The target is an H15 domain-containing protein from Osteoglossocephalai.

Target sequence: MAEVAPAAPPKTAKKKTPKAVKPGPSVSELIVRAVAASNEKNGVSLASVKKALANGGYDVDKNKVRVKSAVKKLVANGKLVQTKGSGASGSFKMPKITETKHA

Starting nanobody, numbered sequentially along the chain: QVQLQESGGGLVQAGGSLRLSCAASGSVVEDAIVGWYRQAPGKQRELVAAIWPFGPIRYANSVKGRFTISRDNAANTVYLQMNSLKPEDTAVYYCNVNLYRGANNADEYWGQGTQVTVSS

Folding the sequences together gives this model.
């Protein structure tokens, strides 16, 4: 009869600490920067945002769902304001800062 | 509620530099629009600089190239580095926070201000 070795205890109690990584800007950051750079009074269309991302080297065609999802999240969290349309379609602008000359 | 504490003001000669700090109670600076405003005696309060989540920045034309706004999310603090100061920069400087909870919902907070005086 072969000796039965006890199963090794599972490794537990080790805290996982992910190392800090210096990734490039997130897609959310790229979108917000594209909207902020626009001078459009009525907001920036999603098409214009996608064009700005592509001009900056972001592969929009490979990441269409990610771009759409990020826009929806930014609007839901109040980090962008949607001025036309619904969901990810339409136009977007930066949330307003406190005005001192307009009531 | 959020409380804001400005610091770093004082008296400085023209051409000098100061660094203002706006420390917030609670972890709000990362998700908020933070602005520096100033009010000189007899004048209306005016925007100096603002920083949005993810880093977009706006400056008043009168301070572009001289002032730099920055954010330290770990310290929950926003800074205004003011270089090449001029007598017309003399004012009380206020920190303003707009914290959006969702579309069209924002809470606004003001600090009590810090005096900056630039002598010629």
């Amino acid at each position: 009869m072969a000796e039965v070795a006890p199963a090794a205890p599972p490794k537990t109690a080790k805290k996982k600490t992910p190392k800090a990584v210096k990734p490039g800007p997130s897609v959310s950051e790229l979108i917000v920067r594209a909207v902020a750079a626009s001078n459009e009074k009525n907001g920036v269309s999603l098409a214009s945002v996608k064009k700005a991302l592509a001009n900056g080297g972001y592969d929009v065609d490979k990441n269409k769902v990610r771009v759409k999802s990020a826009v929806k999240k930014l609007v839901a969290n109040g980090k962008l304001v949607q001025t036309k349309g619904s969901g990810a379609s339409g136009s977007f602008k930066m949330p307003k800062i406190t005005e001192t000359k307009h009531a | 509620q959020v409380q804001l504490q400005e610091s770093g003001g004082g008296l400085v000669q023209a051409g000098g530099s100061l660094r203002l700090s706006c420390a917030a109670s609670g972890s709000v600076v990362e998700d908020a629009i933070v602005g520096w405003y100033r009010q000189a005696p007899g004048k209306q309060r005016e925007l100096v600089a603002a920083i949005w989540p993810f880093g977009p920045i706006r400056y008043a034309n009168s301070v572009k190239g001289r002032f730099t706004i920055s954010r330290d999310n770990a310290a929950n603090t926003v800074y205004l580095q003011m270089n090449s100061l001029k007598p017309e920069d003399t004012a009380v400087y206020y920190c303003n926070v707009n914290l959006y909870r969702g579309a069209n919902n924002a809470d606004e907070y003001w600090g009590q201000g810090t005096q900056v005086t630039v002598s010629s």

All structures and outcomes here are a model's predictions, not measurements.

Round 1 is I33->M + P56->D + G102->V. The binder's I33 rests on the target's P95, its P56 sits against V32, A36 and M94, and its G102 grazes A76, N77 and G78. The predicted effect is strongly negative. The model cannot place the variant reliably, and this round alone does not show which substitution is responsible. The starting design remains the current lead.

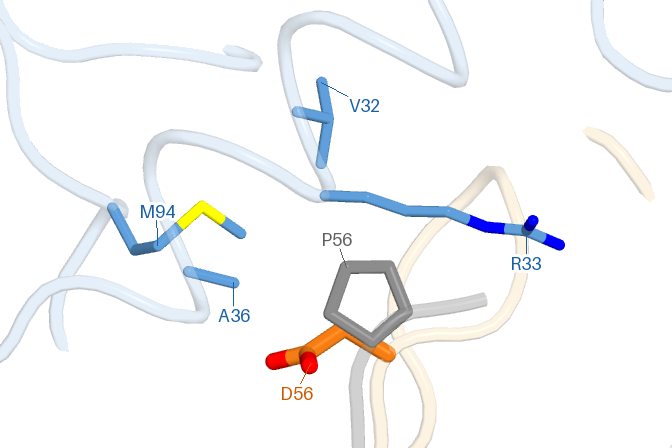
P56->D beside target V32, R33, A36 and M94, with the old side chain gray, the new one orange and the target's residues blue. Here and below, any dashes link polar atoms that lie close in one sampled model; the discussion ignores those that don't recur across predictions.

Round 2 makes W52->P + N98->Q + E108->S. In CDR2, W52 lies against the target's M94 and I97 and hydrogen-bonds to the backbone of P95, while N98 and E108 in CDR3 hydrogen-bond to target T98. The variant is far less likely to bind, by the model, and has no dependable pose. Proline can supply neither tryptophan's broad face nor its hydrogen bond, though the CDR3 changes may also matter.

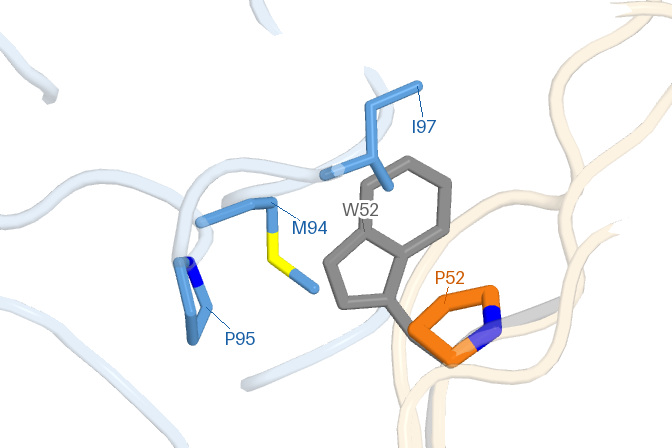
W52->P near target M94, P95 and I97, with the variant overlaid on the earlier pose.

Round 3 combines I33->E + F54->W + G102->F. Besides the positions facing target P95 and A76 to G78, this alters F54, which touches the target's S28, E29, V32, L74 and K79 and hydrogen-bonds to R33 through its own backbone. The set is predicted to destabilize the complex severely. No clear binding mode emerges, and either the added charge or the added bulk could be the cause.

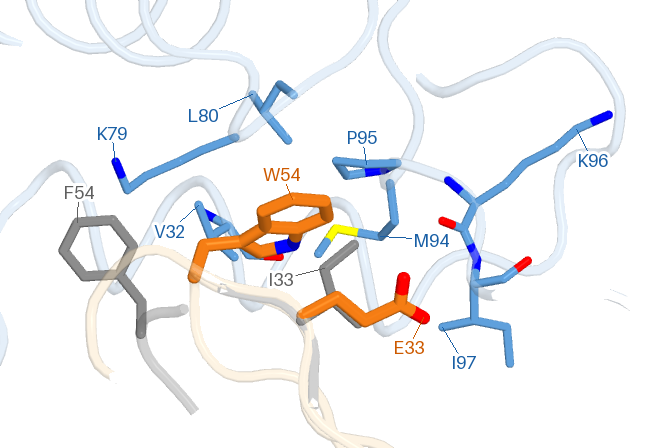
F54->W + I33->E overlaid on the earlier pose, among target V32, K79, L80 and M94 to I97.

Round 4 tests P56->D alone, replacing the proline that meets target V32, A36 and M94. It is predicted to be very harmful, leaving no reliable pose. Aspartate probably suits this nonpolar patch poorly, and the loop may also miss proline's rigidity. This substitution would be enough to account for round 1.

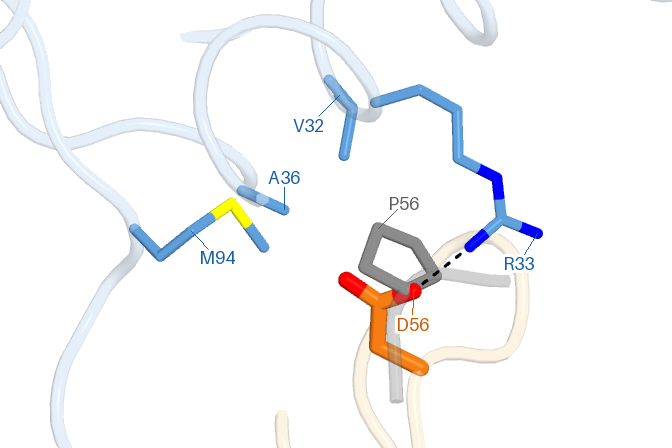
P56->D with target V32, R33, A36 and M94.

Round 5 is G55->Q + R58->N + A103->L. The binder's G55 brushes target R33, its R58 leans on I97, and its A103 has no consistent partner. The predicted effect is negative and large, and the model finds no convincing placement. A side chain at 55 might strain the CDR2 turn, or asparagine might be too short to cover I97, but the substitutions cannot be separated.

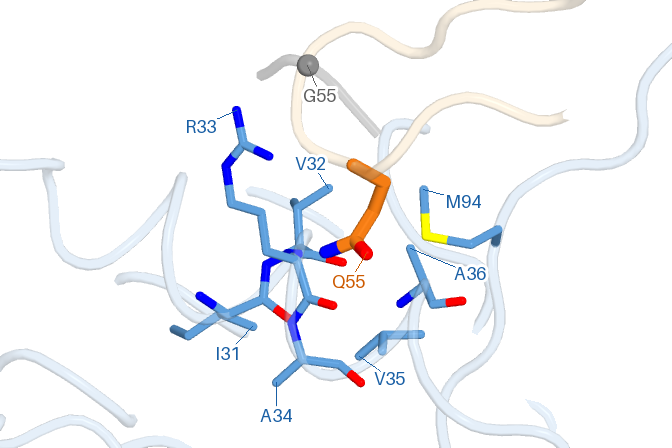
G55->Q near target I31 to A36 and M94, superposed on the earlier pose.

Round 6 makes F54->D, exchanging the ring that touches target V32, L74 and their neighbors. By the model, binding becomes much less likely, with no trustworthy pose. The likely cost is a lost hydrophobic contact, plus a negative charge close to the target's E29.

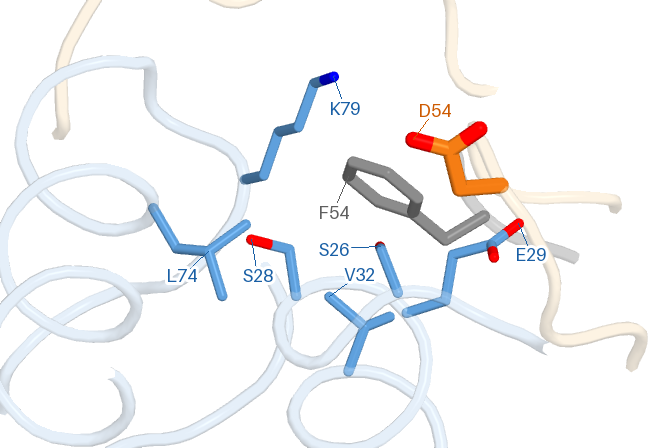
F54->D among target S26, S28, E29, V32, L74 and K79.

Round 7 tries F54->W by itself, at the same site on the target's S28 to V32 stretch. It is predicted to destabilize the complex. The pose shifts, and the tryptophan lies on target V32, K79, M94 and P95. The binder gains hydrogen bonds from R58 to the backbone of target A36 and from Y59 and N61 to N39, but loses the D31 salt bridge to K79 and the contacts of I33 and P53. The larger ring seems not to fit the original site. The loss is milder than in round 3, suggesting that the other substitutions there added harm.

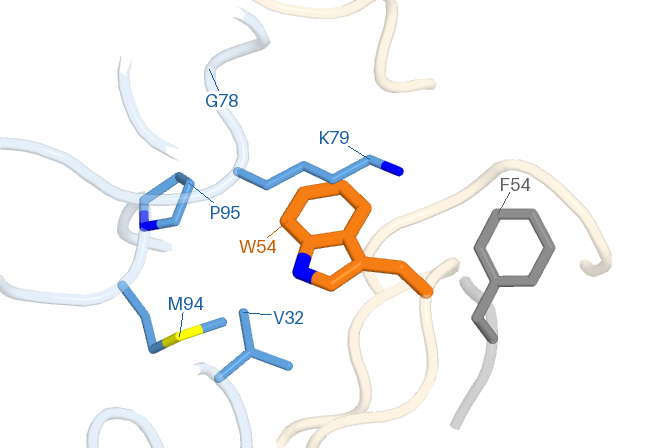
F54->W with target V32, G78, K79, M94 and P95, the old binder overlaid on the new pose.

Round 8 is P53->Y, at a proline that touches target K79. The predicted effect is neutral, and the current lead stays. Tyrosine reaches the target's V32, K79, M94 and P95 and hydrogen-bonds to the K79 backbone, while the binder's F54 leaves L74. The position evidently has room, but the extra contacts bring no net gain.

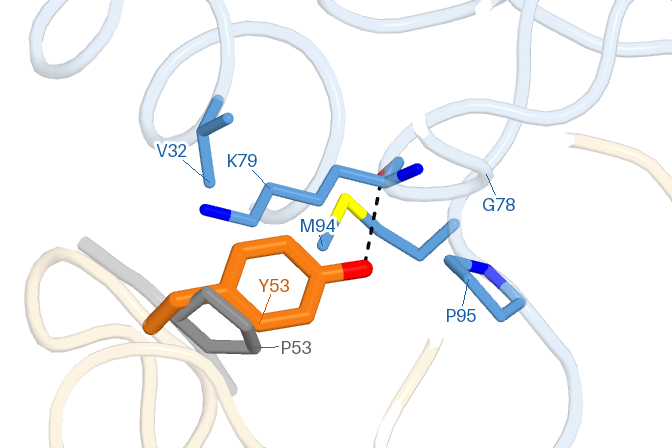
P53->Y beside target V32, G78, K79, M94 and P95.

Round 9 makes W52->L, replacing the ring that spans target M94 and I97 and bonds to the P95 backbone. The variant is less likely to bind, by the model. Leucine keeps only I97, and the binder's F54 again loses L74. Hydrophobicity alone appears insufficient here, where reach and a hydrogen-bond donor probably both count.

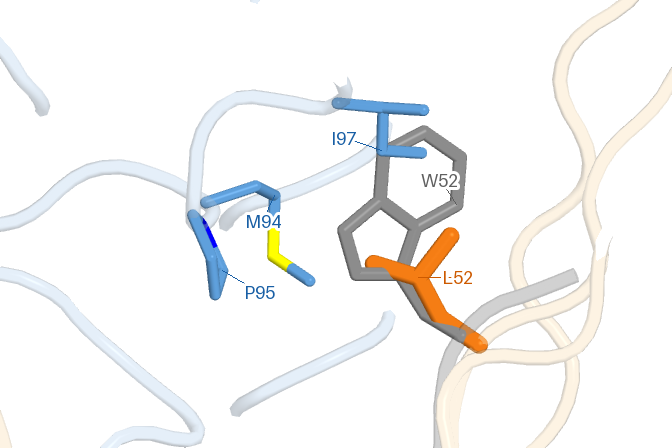
W52->L against target M94, P95 and I97.

Round 10 is F54->L, at the residue touching target S28, E29, V32, L74 and K79, with its backbone bond to R33. This is predicted to be helpful, and the variant becomes the current lead. Leucine holds S28, E29 and V32 and gives up the rest. Contacts alone do not explain the gain, though a compact nonpolar side chain may sit more easily against this helix.

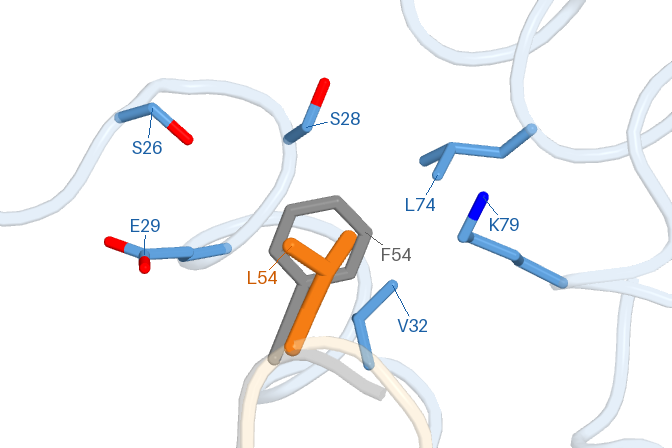
F54->L among target S26, S28, E29, V32, L74 and K79.

Round 11 adds G102->S to the leucine design, at a CDR3 glycine that skims target V75 to G78. The substitution is predicted to be harmless but no help, and is not kept. Serine stays in only light contact with A76 to G78, as might be expected at the rim of the interface.

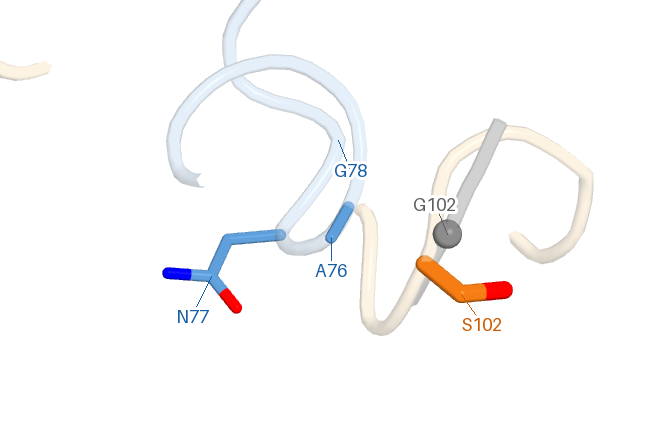
G102->S next to target A76, N77 and G78.

Round 12 makes W52->Y + L54->F + N98->L. In the current lead, W52 covers target M94 and I97 and bonds to the P95 backbone, L54 meets S28, E29 and V32, and N98 hydrogen-bonds to T98. Together they are predicted to stabilize the complex, and this variant takes over as the current lead.

Tyrosine keeps the contacts and hydrogen bond of W52 and also presses on target P95. F54 regains the backbone bond to R33, and L98 has no lasting partner. The target's tail rearranges: the binder's N96 loses its bond to T98, Y37 trades its packing on T98 and T100 for K101, Q44 meets T100, and I33 gains I97. Since position 54 simply returns to its starting residue, the advance over the start comes from W52->Y + N98->L, and neither can be credited alone.

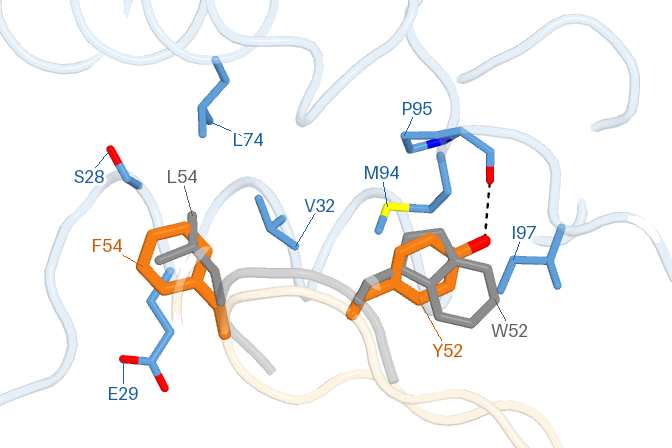
L54->F + W52->Y with target S28, E29, V32, L74, M94, P95 and I97.

Round 13 is F54->R, replacing the restored ring on target S28, E29 and V32. The predicted effect is sharply negative, and no reliable pose remains. Although the target's E29 could offer a salt bridge, arginine fares as aspartate did, which suggests that the site needs a nonpolar side chain.

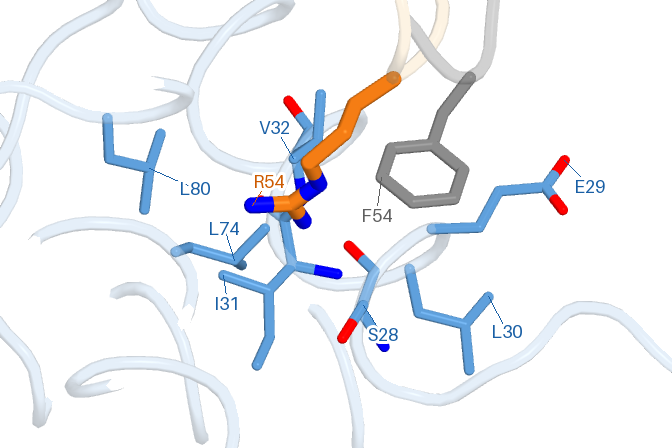
F54->R near target S28 to V32, L74 and L80, with the variant overlaid on the earlier pose.

Round 14 tries G102->S on the current lead, where the glycine grazes target A76 to G78. Predicted binding is essentially unchanged, so glycine stays. Serine makes the same faint contacts, again suggesting that a small side chain matters little here.

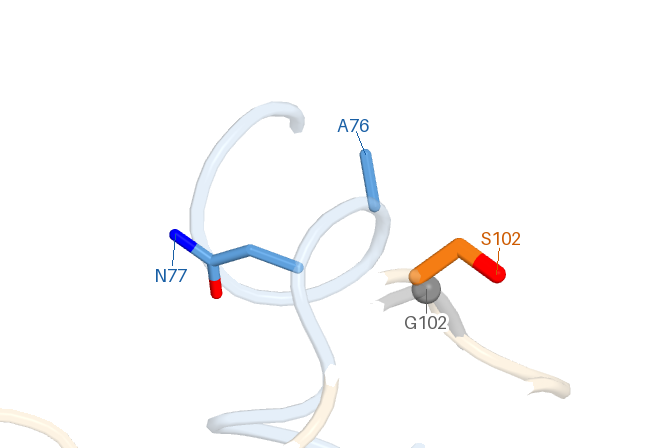
G102->S beside target A76 and N77.

Round 15 makes P53->D, at the proline resting on target K79. It is predicted to be highly harmful. Aspartate does form a salt bridge with K79, while the binder's I33 loses P95. Tyrosine was tolerated here in the starting design, so the charge is a likelier cause than the missing proline. It may be costly to bury, or may compete with the binder's D31 for the same lysine.

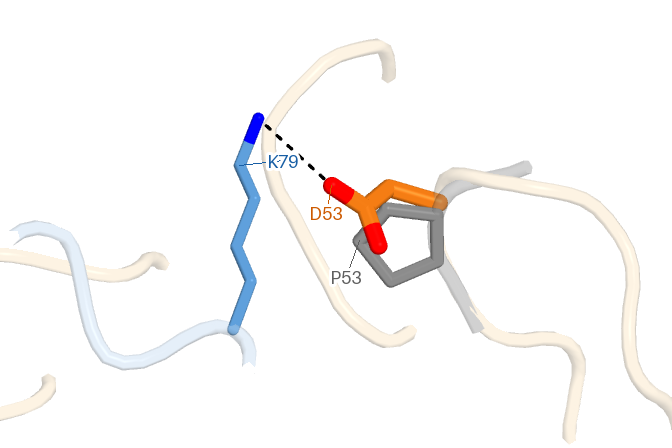
P53->D facing target K79.

Round 16 combines I33->E + G55->A + Y100->L. The binder's I33 sits on target P95 and I97, G55 brushes R33, and Y100 lies against G78 and P95. The set is predicted to destabilize the complex greatly, and the model cannot settle on a pose. Glutamate on a nonpolar surface is a plausible cause, as in round 3, but neither it nor its companions were tested alone.

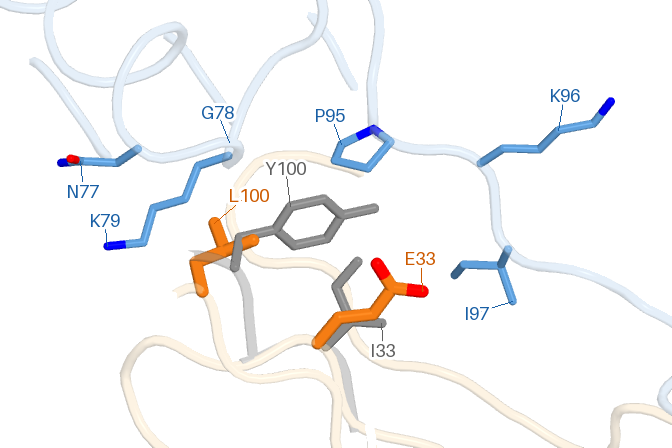
Y100->L + I33->E superposed on the earlier pose, near target N77 to K79 and P95 to I97.

The best design overall comes from round 12. It differs from the start by W52->Y + N98->L and is far more likely to bind, by the model, with a confidently predicted interface.

Final sequence: QVQLQESGGGLVQAGGSLRLSCAASGSVVEDAIVGWYRQAPGKQRELVAAIYPFGPIRYANSVKGRFTISRDNAANTVYLQMNSLKPEDTAVYYCNVLLYRGANNADEYWGQGTQVTVSS

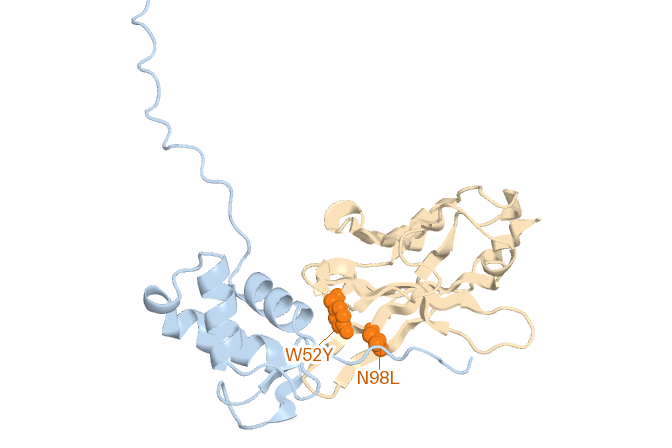
The final complex, with the target pale blue, the binder pale orange and the side chains that differ from the start as orange spheres.

The predictions favor a binder that covers the target's nonpolar V32, A36, M94, P95 and I97, mainly with CDR2. Binder position 52 does best with an aromatic side chain that can hydrogen-bond to the P95 backbone. Position 54 suits a medium-sized hydrophobic residue, leucine or phenylalanine, against S28, E29 and V32. Proline serves at 56, and either proline or tyrosine at 53.

Around this core, the best model has the binder's I33 and Y100 on target P95 and its D31 paired with K79. The target's tail runs along framework residues Y37, Q44, R45, L47 and W110, with binder E108 paired to K101. These contacts are worth keeping, though none was tested singly. The hydrogen bond from binder N98 appears dispensable, and position 102 accepts glycine or serine.

The predictions disfavor aspartate at 53, 54 or 56, arginine or tryptophan at 54, and leucine at 52. Changes at 33 and 55 deserve caution, having appeared only in combinations that fared poorly. A nearby opposite charge on the target is not reason enough to put a charged residue into this CDR2 patch.